The starting design was a 93-residue minibinder that laid its second and third helices against a helical face of a Sel1 repeat family protein from Bryobacteraceae. Every structure and binding outcome here was computed, not measured.

The target: MRLLLLALIATTLAVAQDGPPPGRAPLKVRAAQGDPEAQFTLAKNFEAGRGGLTKDYVQAHHWYLLSANQGDPWAQASIGLLYRFGKGVPKDLVQAYMWLSLATSATHGPDSDSLAELRDAAGVHMTKEEIAEATRLASAWKPAPVAHP

The starting binder: SKLEKARKKFSKDLDKFQKKVNKEIDDEDEDEEEKEEKKINAKVFVKYMKSVVEETGDPKEIKKNAFRMIDLLNNLKGDDTEEAMKIIDKYLK

The two are predicted to dock like this:
Amino acid sequence: MRLLLLALIATTLAVAQDGPPPGRAPLKVRAAQGDPEAQFTLAKNFEAGRGGLTKDYVQAHHWYLLSANQGDPWAQASIGLLYRFGKGVPKDLVQAYMWLSLATSATHGPDSDSLAELRDAAGVHMTKEEIAEATRLASAWKPAPVAHP
Amino acid sequence: SKLEKARKKFSKDLDKFQKKVNKEIDDEDEDEEEKEEKKINAKVFVKYMKSVVEETGDPKEIKKNAFRMIDLLNNLKGDDTEEAMKIIDKYLK
Repeated sequence: MRLLLLALIATTLAVAQDGPPPGRAPLKVRAAQGDPEAQFTLAKNFEAGRGGLTKDYVQAHHWYLLSANQGDPWAQASIGLLYRFGKGVPKDLVQAYMWLSLATSATHGPDSDSLAELRDAAGVHMTKEEIAEATRLASAWKPAPVAHP
Repeated sequence: SKLEKARKKFSKDLDKFQKKVNKEIDDEDEDEEEKEEKKINAKVFVKYMKSVVEETGDPKEIKKNAFRMIDLLNNLKGDDTEEAMKIIDKYLK
């Protein structure tokens, strides 16, 4: 009775939200509902041509962008590399450097160190003015809020 | 110590892996600029793997992030990606 009462009154916020239930909602539905991890996974599937999807860098960019705008650092790093190599979008080192800077700041330890190296590698072919622009864009960036109950 | 031996073997396994990946990149039918970019990503990956085995904390989270880094740095062919994940799996708790 207490468990049932807790489930009814207080707890869909705390207990039921820690990830989508397996097998209940398809990946595309969870991504469309704004789940950043589902958006990242769907983007990866489009990038790789997996999960019954044909490889599609334009769709990968779209779903990475939605996840990256919510602050998912792996989506930020992934979209940064799409811009680095011009896959699904025109090559744009300013965007690449900006997104990799955000991913670096959102991670720690070896994850952050390695993402910073990828950012710096993008910077090798950039002017000082381009790096300053990317840094300013990253500093001004704010995540898009998504309601999580 | 046993830990130092395991770290040395891990480093040697990674050096072998990097040489294999660099050869495969060199053999690809792509221009030299694209090959060079892939080699940079492979180098960053090997450096990452050497650092990540020194991490302390939740092994599941460390391994999850390591697999995400492998996917991110996917200059690797499909077989090489699986091999890289096996190396991580072998040497992370």

Along binder helix 2, Glu37 and Lys47 formed salt bridges with the target's Arg84 and Glu117, while Ile40, Val44 and Tyr48 lay along the target's surface from Ala121 to Pro110. From helix 3, Asn65, Arg68 and Met69 gathered around target Trp74, and Leu72 and Leu73 met target Leu81 and Leu118.

Round one introduced N75S/L76M, and predicted affinity fell sharply. Neither binder loop residue had held a steady contact, and the variant could not be placed reliably, so the contacts left the loss unexplained.

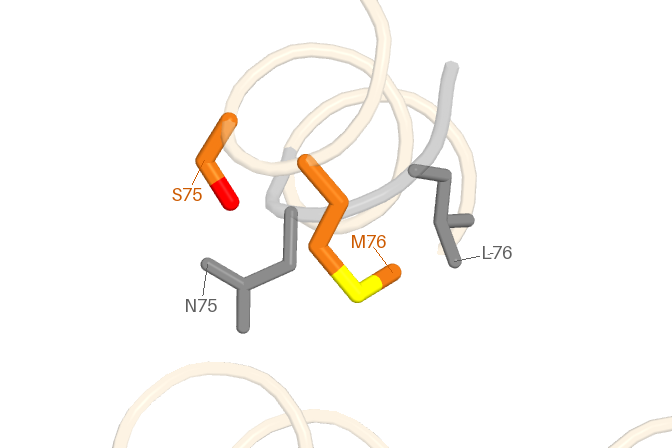
N75S/L76M on the earlier pose, with old side chains gray and new ones orange; target residues, blue in other close-ups, were too distant to draw. In every panel, a dashed line is a polar contact in that particular model; the discussion ignores those that don't recur across predictions.

With E37D/L72A, round two scored far below the start. The binder's Asp37 kept the salt bridge to target Arg84. Leu72 had nestled against target Ala77, Ser78 and Leu81, but alanine only grazed the latter two, and the pose shifted. Lost nonpolar packing was a plausible cost.

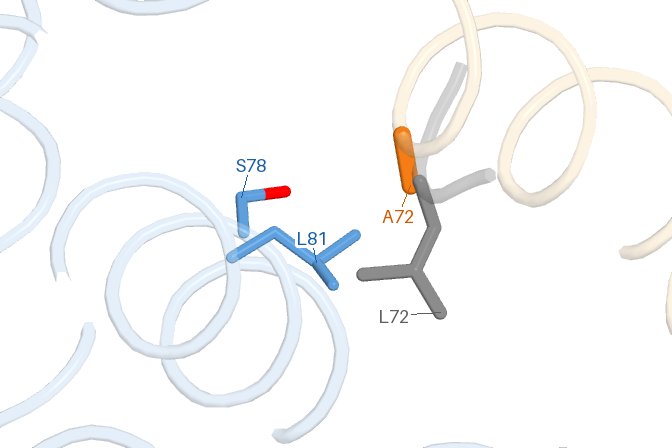
L72A beside target Ser78 and Leu81.

In round three, V44Q/N65H greatly reduced predicted binding. Binder Val44 had sat against target Ser114, Glu117 and Leu118, and Asn65 had hydrogen-bonded to target Asp111. No dependable pose emerged. A longer, polar glutamine may have suited the valine's site poorly, though histidine could also have mattered.

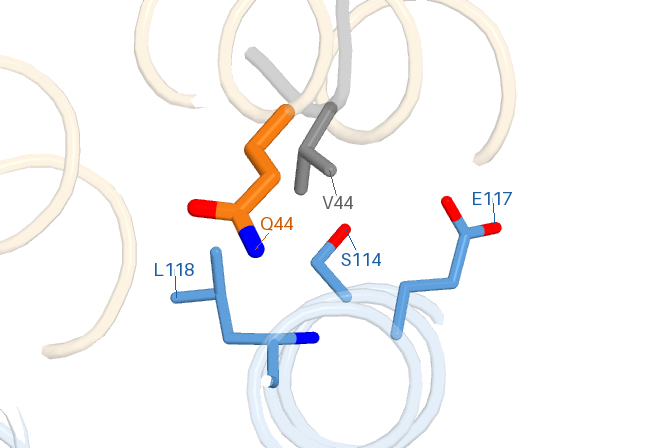
V44Q on the earlier pose, with target Ser114, Glu117 and Leu118.

Next came E33S/N65W, which underperformed badly in silico. Binder Ser33 gained a hydrogen bond to target His125, but Trp65 held neither of asparagine's contacts with target Trp74 and Asp111. The binder shifted, perhaps because the large ring did not fit there.

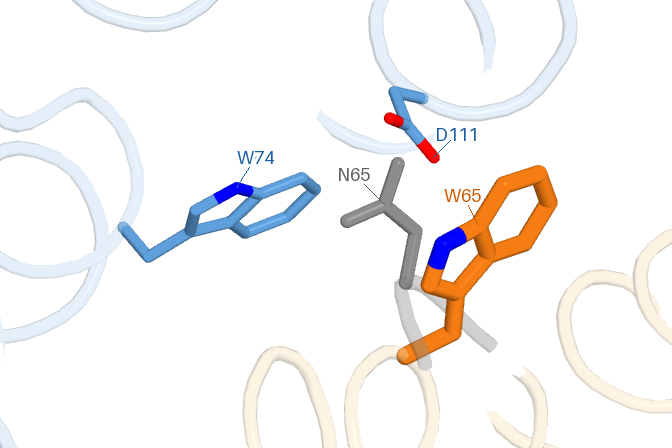
N65W near target Trp74 and Asp111.

Round five, N65Y/R68E, was predicted to weaken binding greatly. Binder Arg68 had leaned on target Trp74 and paired with the target's own Glu37. Reversing its charge may have brought repulsion just as Asn65 was also lost, but the pose was too uncertain to tell.

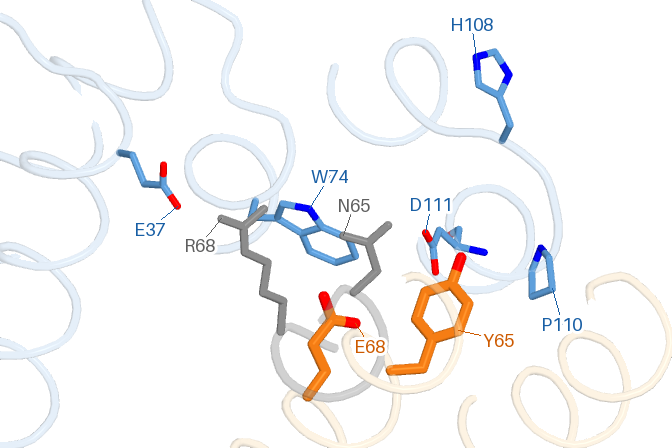
N65Y/R68E on the earlier pose, with target Glu37, Trp74 and Asp111.

For E37P/N65L in round six, predicted affinity dropped steeply, and no convincing complex formed. Neither new side chain could supply the old polar links to target Arg84 and Asp111, and proline may also have distorted binder helix 2.

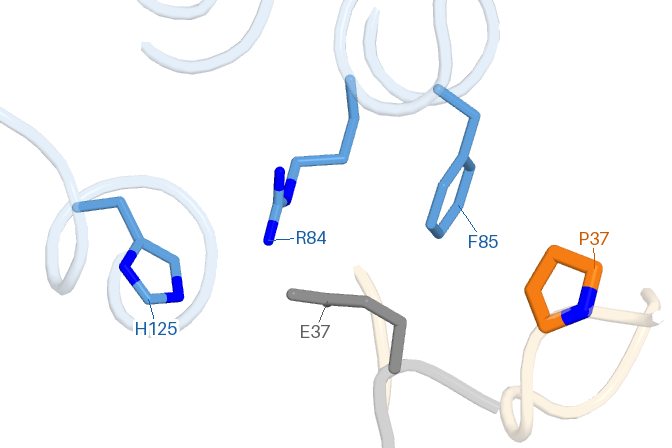
E37P on the earlier pose, with target Arg84, Phe85 and His125.

Round seven tried E55F/R68F and scored far below the start. Binder Phe68 spread across target Trp74, Ala77, Leu81, Leu115 and Leu118, but gave up arginine's salt bridge. Phe55 left target Pro110, and binder Met69 lost much of its packing as the pose moved. The new hydrophobic contact apparently could not compensate.

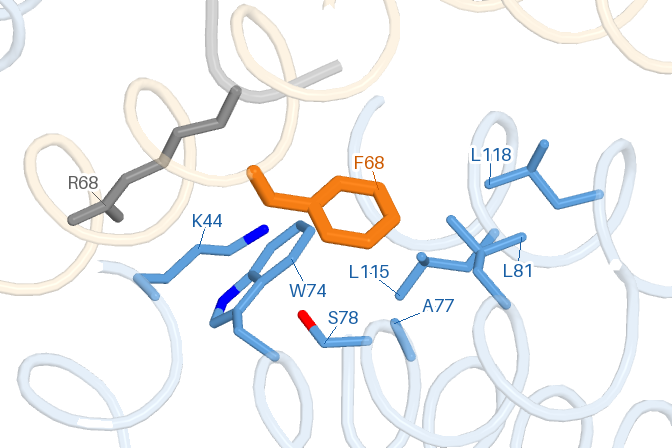
R68F among target Trp74, Ala77, Leu81, Leu115 and Leu118.

K64Y/L72W followed, and predicted binding was much reduced. Binder Lys64 had paired with target Glu37, which neutral tyrosine could not do by charge, and tryptophan may have overfilled leucine's place beside target Leu81. Without a trustworthy pose, both remained guesses.

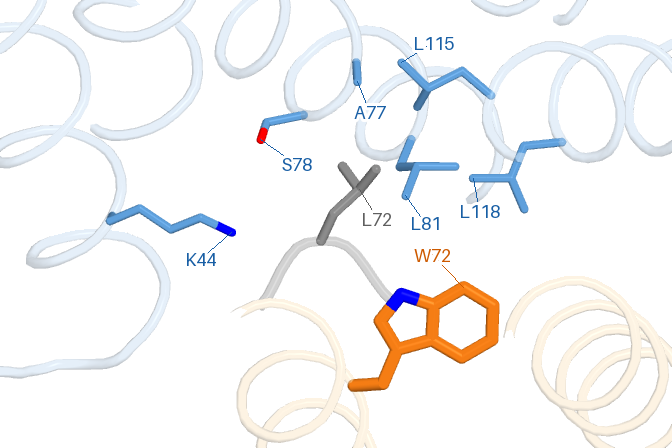
L72W on the earlier pose, with target Ala77, Ser78 and Leu81.

In round nine, R68Q/D71W underperformed heavily in silico. Binder Trp71 rested on target Lys44 and Arg50, where aspartate had only brushed Lys44. Gln68 stayed against target Trp74 but lost the salt bridge, and the pose shifted. Charge may have been worth more here than added surface.

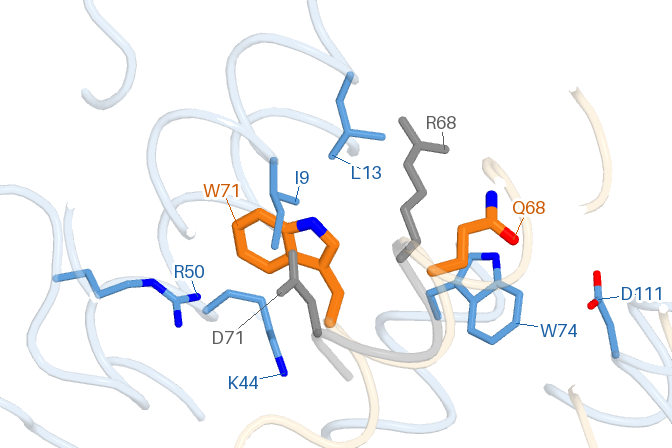
R68Q/D71W with target Lys44, Arg50, Trp74 and Asp111.

Round ten brought S51K/E55Y, and predicted affinity fell a long way. Both positions still touched target Pro110, and Lys51 added a salt bridge to target Asp113. However, the binder moved, and its Met69 lost target Asp111 and Leu115. The starting design remained the current lead.

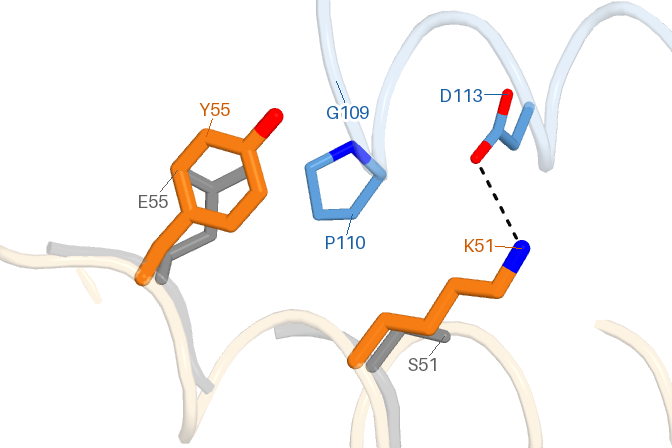
S51K/E55Y beside target Gly109, Pro110 and Asp113.

Round eleven brought F67E/N75S, and predicted binding improved. Neither binder position had held a steady contact; afterwards Glu67 still had none, and Ser75 merely grazed target Glu47. The pose shifted, but these contacts did not explain the gain. Both mutations were carried forward in the current lead.

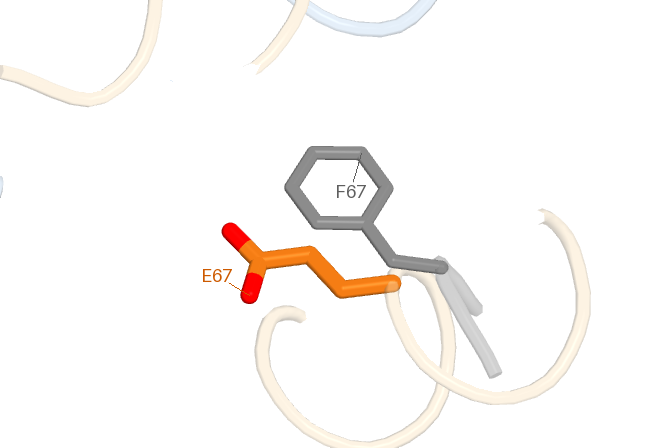
F67E, with no target residue near enough to draw.

With D31S/S51K, round twelve scored above the current lead and replaced it. Binder position 31 made no steady contact before or after. Lys51 kept serine's contact with target Pro110 and reached the carboxylate of Asp113. In the adjusted pose, binder Lys43, Arg68 and Asp71 gained salt bridges to target Glu117, Asp111 and Arg50, while Lys64 lost its own. Better charge pairing plausibly helped, although neither mutation was tested alone.

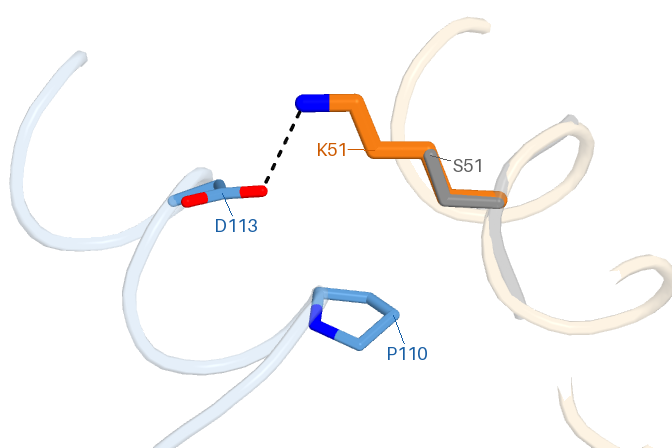
S51K beside target Pro110 and Asp113.

E55Y/D71N, in round thirteen, was predicted to weaken binding substantially. Binder Tyr55 added target Gly109 to the existing Pro110 contact. Asp71 had by now been bridging target Lys44 and Arg50, whereas neutral asparagine scarcely reached Lys44. The missing charge probably mattered, and salt bridges along binder helix 2 were lost too.

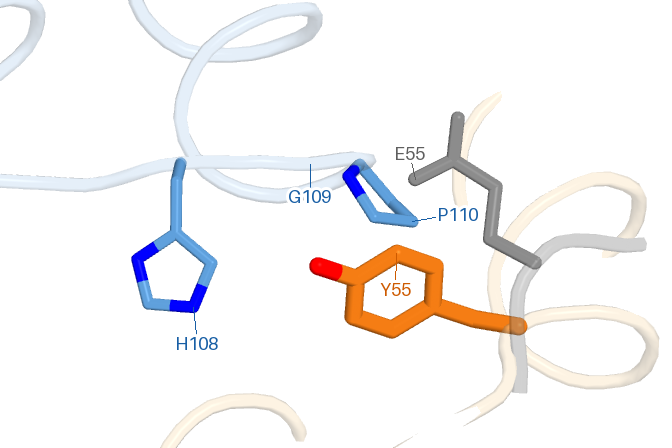
E55Y with target His108, Gly109 and Pro110.

Round fourteen tested G57T/L73F, which scored below the current lead. Binder position 57 stayed out of steady contact, and Phe73 met target Leu118 as leucine had. Binder Leu72 lost target Trp74, and Lys77 came near the like-charged target Arg50, so the larger ring may have disturbed its neighbors.

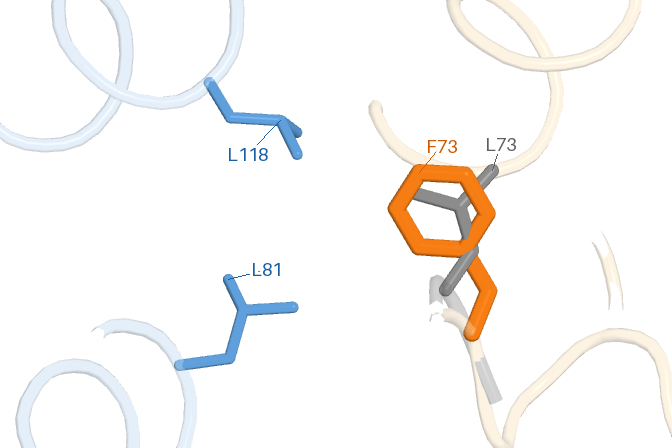
L73F beside target Leu81 and Leu118.

After V44K/L72V in round fifteen, predicted affinity fell markedly. The binder's new Lys44 lost valine's hold on target Ser114, Glu117 and Leu118, while Val72 kept target Trp74 and Ala77 but not Ser78 or Leu81. The binder took a different pose, suggesting that one or both original side chains had helped seat it.

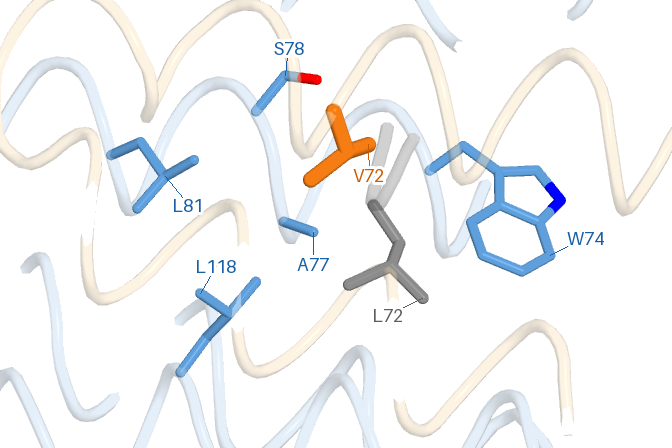
L72V with target Trp74, Ala77, Ser78 and Leu81.

Round sixteen, E55M/L73I, underperformed the current lead by a wide margin in silico. Binder Met55 still touched target Pro110, but Ile73 lost target Leu118, perhaps because it branches closer to the backbone. The pose shifted, and the salt bridges gained by binder Lys43, Arg68 and Asp71 in round twelve disappeared.

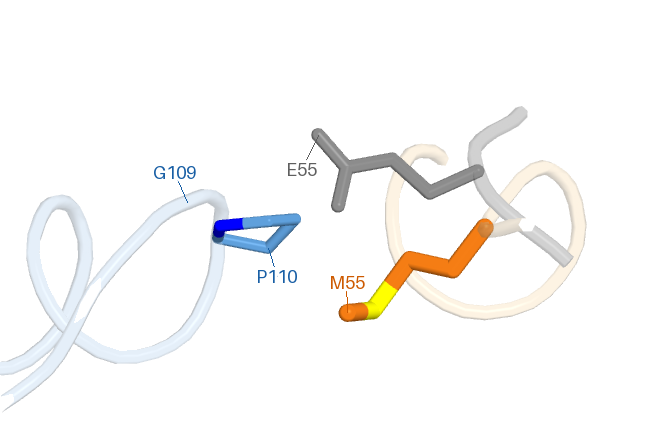
E55M beside target Gly109 and Pro110.

The best design was therefore the one from round twelve, carrying D31S/S51K/F67E/N75S. It scored far above the start, with a confidently predicted interface.

Its sequence: SKLEKARKKFSKDLDKFQKKVNKEIDDEDESEEEKEEKKINAKVFVKYMKKVVEETGDPKEIKKNAERMIDLLNSLKGDDTEEAMKIIDKYLK

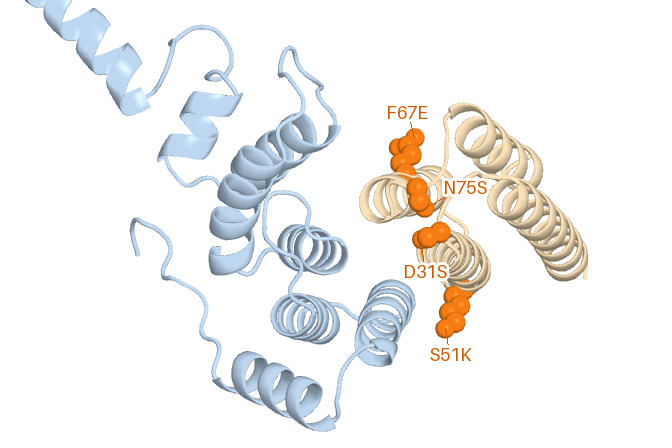
The final complex, with the target pale blue, the binder pale orange and the D31S/S51K/F67E/N75S side chains as orange spheres.

So what did this target want from a binder? The predictions favored a center of moderately sized nonpolar side chains: binder Val44 and Leu73 against target Leu118, Ile40 against Ala121, Met69 against Trp74, and Leu72 between Trp74 and Leu81. Around it they favored complementary charges. The binder's basic Lys43 and Lys47 faced target Glu117, Lys51 faced Asp113, and Arg68 faced Asp111, which also took a hydrogen bond from binder Tyr48. The binder's acidic Glu37 met target Arg84, and Asp71 met target Lys44 and Arg50.

The predictions disfavored variants that resized binder Leu72, reshaped Leu73, made Val44 polar, removed the charge at 68 or 71, or replaced Glu55 or Asn65 with bulkier or greasier residues. Because mutations always came in pairs, each of these lessons remained an inference; N75S and S51K each appeared in both a loss and a gain. Overall, the predictions favored keeping the central packing and matching the charges around it over adding large aromatic rings.